# Varying an antibody against a GRAM domain-containing protein

The target, a GRAM domain-containing protein from Flavobacteriaceae (possibly a single domain of it): MKEELVKEGIQKEEKVGYLKSKVNLMQGTLYLTPNRLVLDAHKTGVSGLGLLGSLLKKQVEKKSFGFNLEFKDIQKISQGKHGVTKNVLEVTDQQNETYRIIVKNYEEWENELNQKL

The starting antibody Fv: VH: QVQLVESGGGVVRPGRSLRLSCAASGFTFSDYSMNWVRQAPGKGLEWVAYIFFNESEIYYRDSVKGRFTISRDDSKNTLYLQMNSLRTEDTAVYYCARNSYAEDEDNGYETQMAVWGLGTTVTVSS VL: DIVMTQSPLSLSVTPGEPASISCRSSQSLVDDDGYNLLDWYLQKPGHSPQLLIYLNSKRFSGVPDRFSGSGSGTEYTLKISRVEAEDVGVYYCMQDINGLPTFGQGTKLEIK

Numbering is sequential along each chain, rather than by an antibody scheme. The site combines target strands, carrying K15, L25, Q27 and I102, with loops around K22, K43 and V84. Heavy-chain CDR-H1 and CDR-H2 cover the strands, with CDR-H2 also reaching target V84 and T85. CDR-H3 follows target V23 to L25 and extends to K43, while the light chain gathers around target K22 and V23.

Every structure and outcome here is a computed prediction, with no laboratory measurement behind it. Each variant is built on and compared with the incumbent, the best design so far.

## 1. Heavy-chain D31Q and F52L

Heavy-chain D31 forms a salt bridge with target K15 and contacts Q27, while heavy-chain F52 rests against target L25 and I102. With both changed, predicted affinity falls. No reliable pose emerges, so the lost charge and the smaller hydrophobic side chain are both only suspects.

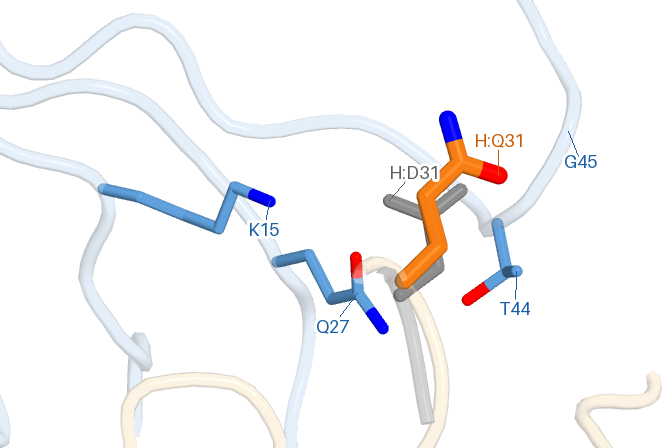
Heavy-chain D31Q, with the old side chain in gray, the new one in orange, and target K15, Q27, T44 and G45 in blue. Only one of the repeated predictions is pictured each time, with dashes for its possible hydrogen bonds; the text follows the consensus of the predictions, so the two can differ.

## 2. Heavy-chain Y101W and G108P

Heavy-chain Y101 hydrogen-bonds to target Q27, and the backbone of heavy-chain G108 bonds to target N24 and L25. The variant ranks worse and cannot be placed with confidence. Tryptophan lacks tyrosine's hydroxyl, and proline restricts the backbone and removes its NH donor. Either could be responsible.

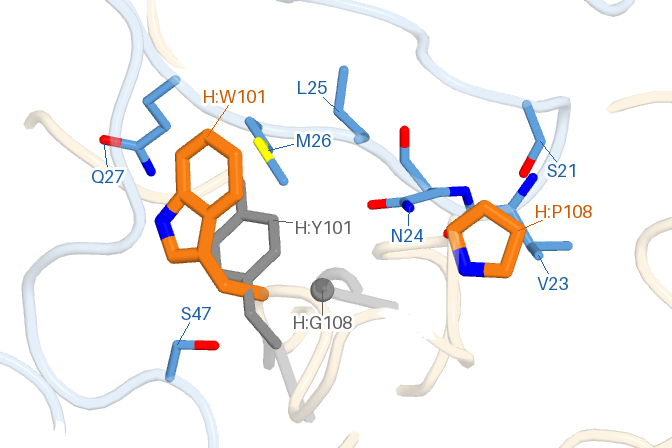
Heavy-chain Y101W and G108P, overlaid on the incumbent's pose near target N24, L25 and Q27.

## 3. Heavy-chain E105W

Heavy-chain E105 hydrogen-bonds to target K43 through its backbone. Tryptophan here is predicted to diminish binding, and the pose becomes uncertain. A bulky ring may fit less well than an acid near the target's lysines.

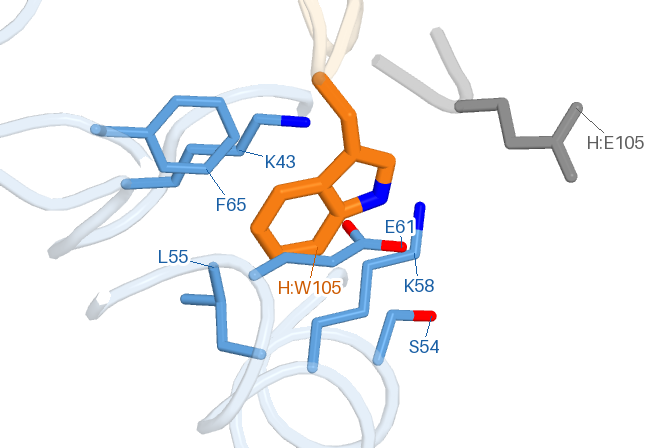
Heavy-chain E105W, overlaid on the incumbent's pose near target K43, L55 and K58.

## 4. Heavy-chain F52D and light-chain N98L

Heavy-chain F52 covers target L25 and I102, whereas light-chain N98 only grazes target V84. Predicted affinity falls, leaving no dependable pose to inspect. Burying a carboxylate against hydrophobic residues is a plausible cost, though the light-chain change may contribute.

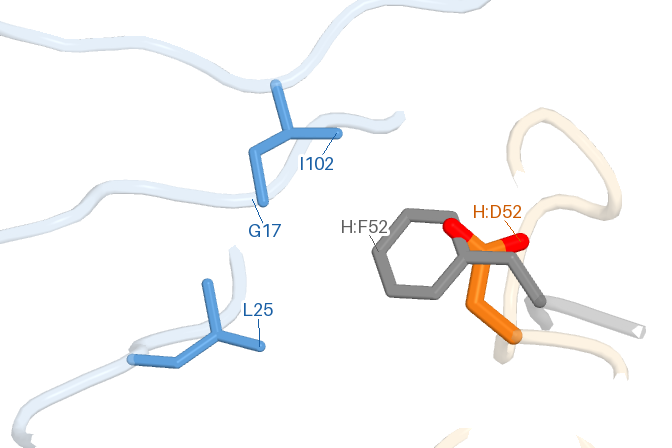
Heavy-chain F52D beside target G17, L25 and I102.

## 5. Heavy-chain N54Y and S56D

Both original residues lie against target K104, and heavy-chain N54 also hydrogen-bonds to the backbone of target K15. This pair ranks far worse. The new contacts cannot be read reliably, but tyrosine may sacrifice asparagine's short backbone link, or aspartate may be awkward to accommodate.

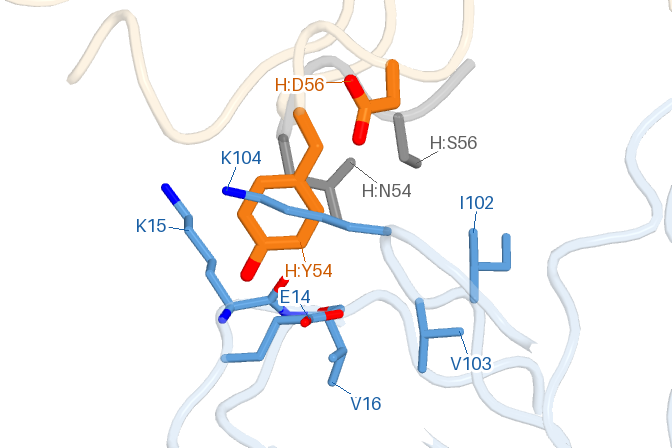
Heavy-chain N54Y and S56D, overlaid on the incumbent's pose near target K15, I102 and K104.

## 6. Heavy-chain E105D

This change shortens the acid whose backbone bonds to target K43. Predicted affinity holds about level, so the starting design remains the incumbent. The backbone bond survives, heavy-chain Y101 gains contact with target T44, and heavy-chain E103 loses its salt bridge to target K43. Set beside variant 3, this suggests that the position accepts either acid more readily than a large aromatic.

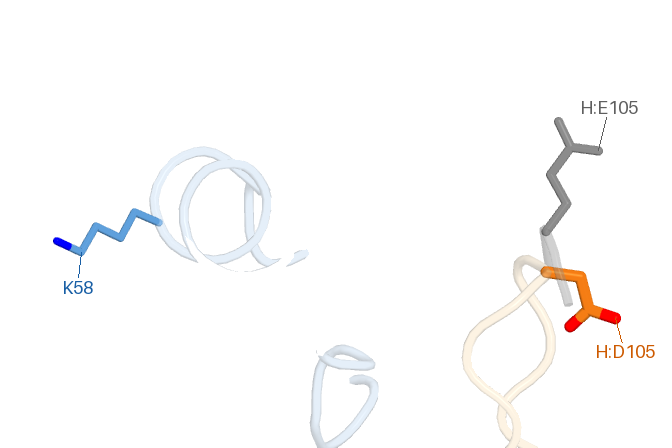
Heavy-chain E105D with target K58.

## 7. Heavy-chain G108Y

Heavy-chain G108 offers target N24 and L25 only backbone hydrogen bonds. With tyrosine, predicted affinity rises, and this variant becomes the incumbent. The L25 bond is lost, but the N24 bond stays, the ring lies against target K43 and T44, and the hydroxyl bonds to the T44 backbone. Heavy-chain D31 and Y101 also meet target T44. Engaging this loop probably outweighs the lost bond.

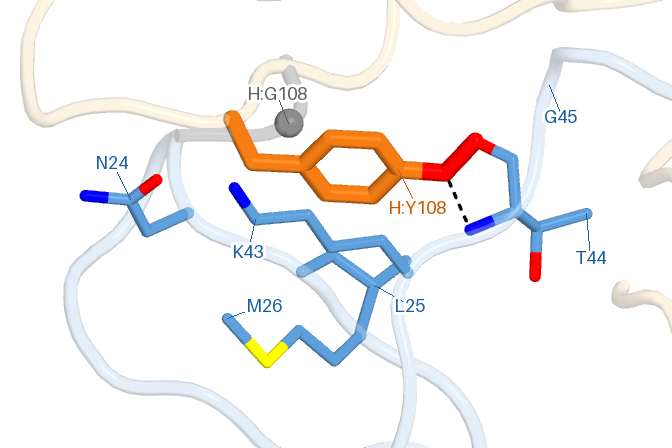
Heavy-chain G108Y among target N24, L25, K43 and T44.

## 8. Heavy-chain S56A

Heavy-chain S56 sits against target K104. Removing its hydroxyl leaves the rank essentially unchanged, and the incumbent stays. Alanine only brushes the surface around target I102 and K104. Elsewhere, heavy-chain S30 and E110 gain contacts with target K15 and L25, respectively, while light-chain D33 loses its bond to target K22. The hydroxyl appears dispensable.

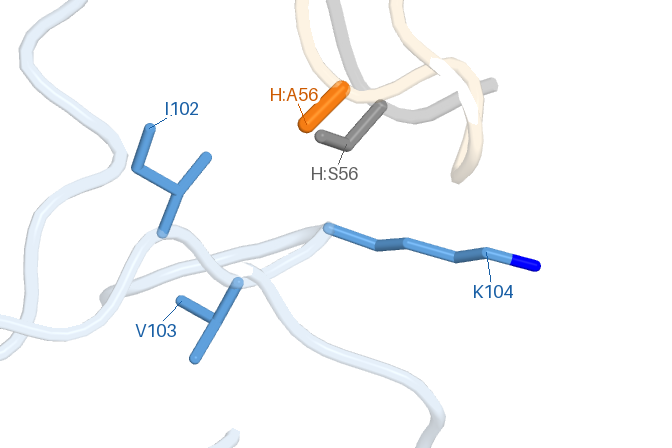
Heavy-chain S56A beside target I102, V103 and K104.

## 9. Heavy-chain S56A and T111I

The same change beside target K104 is paired with one at heavy-chain T111, which has no persistent target contact. Predicted affinity hardly moves, and neither change is kept. Alanine still meets K104, and isoleucine does not engage the target. Heavy-chain E57 and Y59 gain contacts with target I102 and H82, perhaps offset by the loss of the light-chain D33 bond.

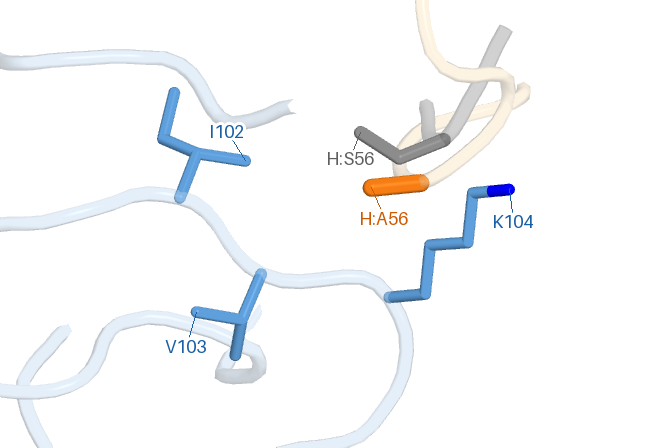
Heavy-chain S56A in this paired variant, with target I102, V103 and K104.

## 10. Heavy-chain Y109W and light-chain N98Y

Heavy-chain Y109 leans on target V23, and light-chain N98 skims target K22, G83 and V84. Together the changes are predicted to diminish binding. Yet tryptophan keeps the V23 contact, light-chain Y98 forms a backbone bond with V84, and heavy-chain Y59 bonds to the target T85 backbone. These contacts do not explain the decline.

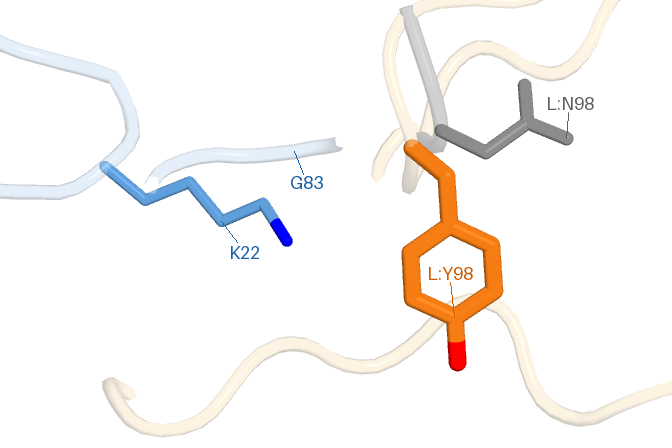
Light-chain N98Y near target K22 and G83.

## 11. Heavy-chain S56A and light-chain P101K

Heavy-chain S56, against target K104, now changes alongside light-chain P101, which makes no lasting target contact. The variant ranks better, and both changes carry forward. Alanine touches the target lightly, and lysine finds no steady partner on it. Heavy-chain E57, Y59 and Y101 gain contacts with target I102, H82 and Q27, respectively, while some other contacts lapse. Since S56A alone is neutral, P101K seems to make the difference, perhaps indirectly through loop positioning.

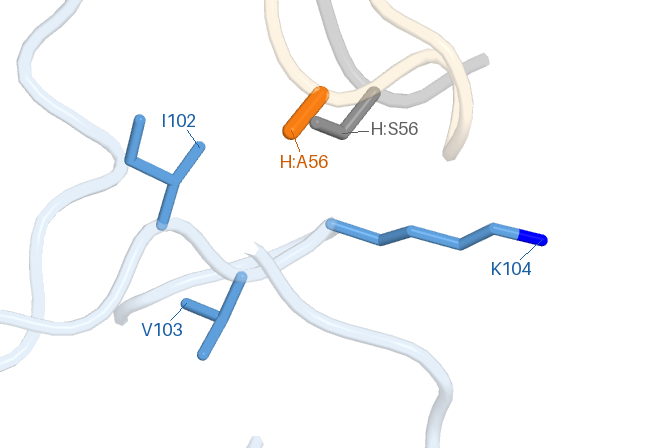
Heavy-chain S56A facing target I102, V103 and K104.

## 12. Heavy-chain F52E and Y109F

Heavy-chain F52 now covers target G17, L25 and I102, and heavy-chain Y109 meets target V23. Predicted affinity falls sharply. Glutamate retains only I102, while phenylalanine keeps V23 and adds target N24. Heavy-chain N54 and E57 and light-chain D31 also lose packing. As in variant 4, an acid on the hydrophobic patch is the likely problem, although neither variant isolates it.

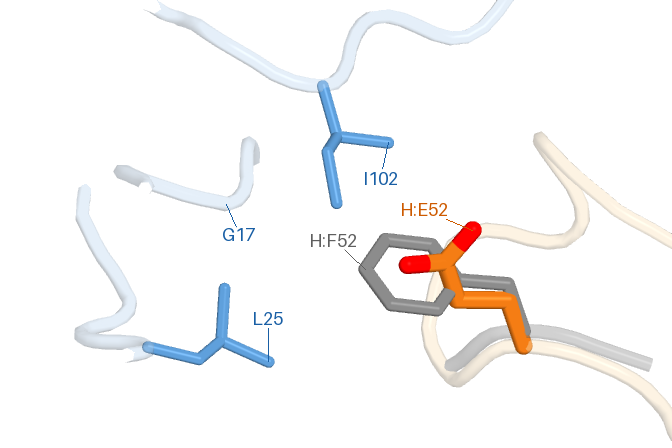
Heavy-chain F52E beside target G17, L25 and I102.

## 13. Heavy-chain E55G and E57M

Heavy-chain E55 has no stable target partner, while heavy-chain E57 lies along target T85 and I102. The variant ranks about level with the incumbent and is set aside. Glycine remains unengaged, and methionine keeps both contacts and adds target H82. Neither negative charge seems essential here.

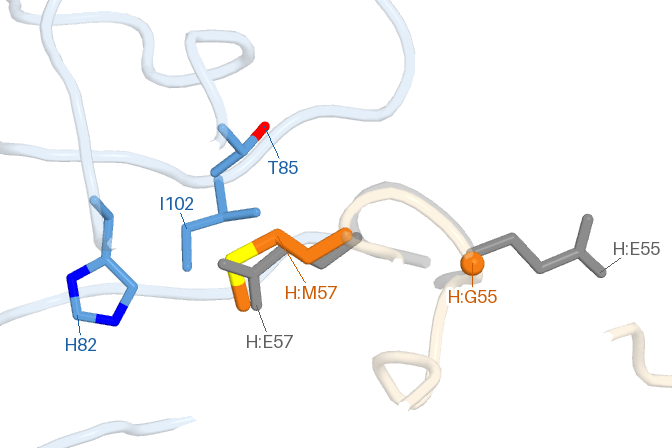
Heavy-chain E57M and E55G with target H82, T85 and I102.

## 14. Heavy-chain T111I and light-chain L37Y

Heavy-chain T111 makes no consistent target contact, and light-chain L37 touches target K22. The pair is predicted to boost binding and joins the incumbent. Tyrosine spans target K22 and V23, while isoleucine still lacks a partner. Heavy-chain A56 and E57 gain hydrogen bonds to target N87 and H82. The broader ring is the likelier contributor, since T111I makes little difference in variant 9, albeit on an earlier background.

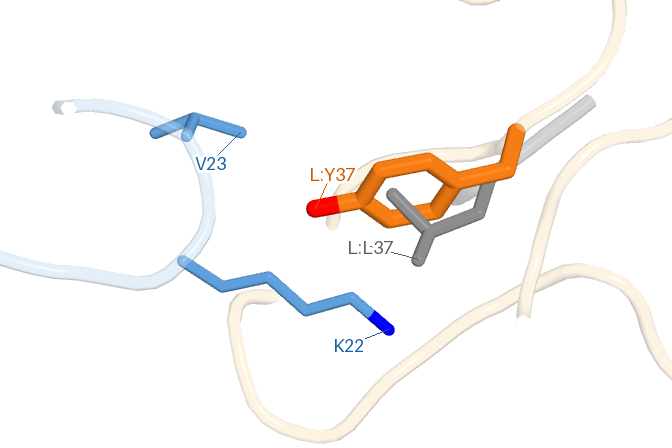
Light-chain L37Y beside target K22 and V23.

## 15. Heavy-chain F52I and Y59A

Heavy-chain F52 covers target G17, L25 and I102. Heavy-chain Y59 rests on target V84 and T85 and hydrogen-bonds to both, as well as to H82. With both rings removed, predicted affinity rises, giving a new incumbent.

Isoleucine only grazes L25 and I102, and alanine retains V84. Heavy-chain F53 now reaches target L25, while heavy-chain A56 and E57 switch their hydrogen bonds to target T85 and V84. Smaller side chains may let CDR-H2 settle differently, but neither change can be credited alone.

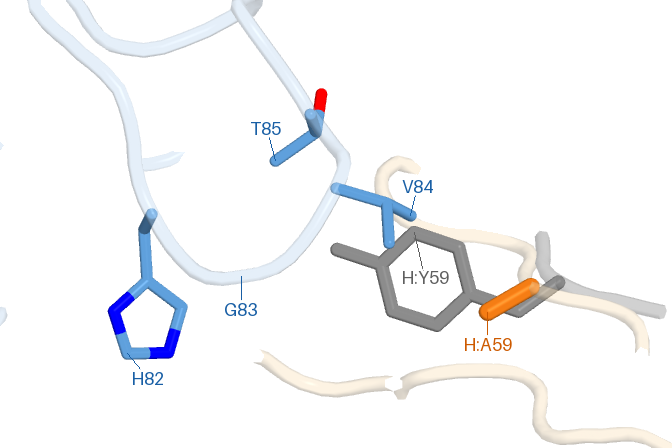
Heavy-chain Y59A beside target H82, G83, V84 and T85.

## What the target wants from a binder

Variant 15 is the best design overall, ranking far better than the start, with a confidently predicted interface. It carries heavy-chain F52I, S56A, Y59A, G108Y and T111I, plus light-chain L37Y and P101K.

Its sequence: VH: QVQLVESGGGVVRPGRSLRLSCAASGFTFSDYSMNWVRQAPGKGLEWVAYIIFNEAEIAYRDSVKGRFTISRDDSKNTLYLQMNSLRTEDTAVYYCARNSYAEDEDNYYEIQMAVWGLGTTVTVSS VL: DIVMTQSPLSLSVTPGEPASISCRSSQSLVDDDGYNYLDWYLQKPGHSPQLLIYLNSKRFSGVPDRFSGSGSGTEYTLKISRVEAEDVGVYYCMQDINGLKTFGQGTKLEIK

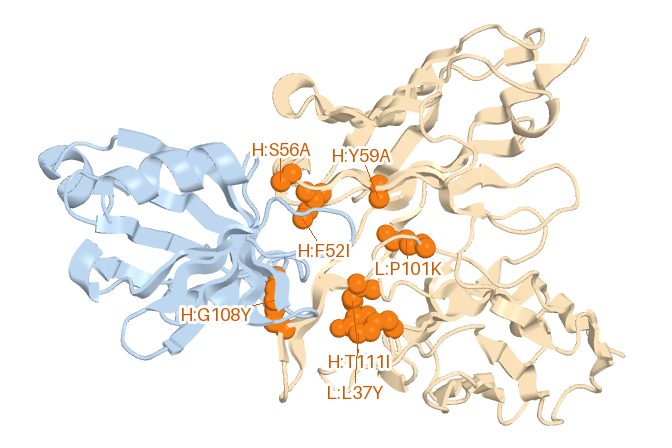
The final complex, with the target in pale blue, the binder in pale orange, and side chains that differ from the start as orange spheres.

The predictions favor aromatic contact with the target's loops. The clearest case is heavy-chain Y108, which combines packing with a hydrogen bond at target K43 and T44. Heavy-chain Y109 and light-chain Y35 and Y37 surround target V23. Nearby, two acids, heavy-chain E103 and light-chain D31, pair with target K43 and K22, though neither is varied here.

On the strands, the modelled interface rests on the ring of heavy-chain F53 and on the compact amide of heavy-chain N54, which bonds to the target backbone. Around them, the favored combination has a hydrophobic residue at heavy-chain 52 and small ones at 56 and 59.

The predictions disfavor tryptophan at heavy-chain 105. With less certainty, because the changes come in pairs, they also argue against acids at heavy-chain 52, tyrosine at 54 with aspartate at 56, and tryptophan at 101 with proline at 108.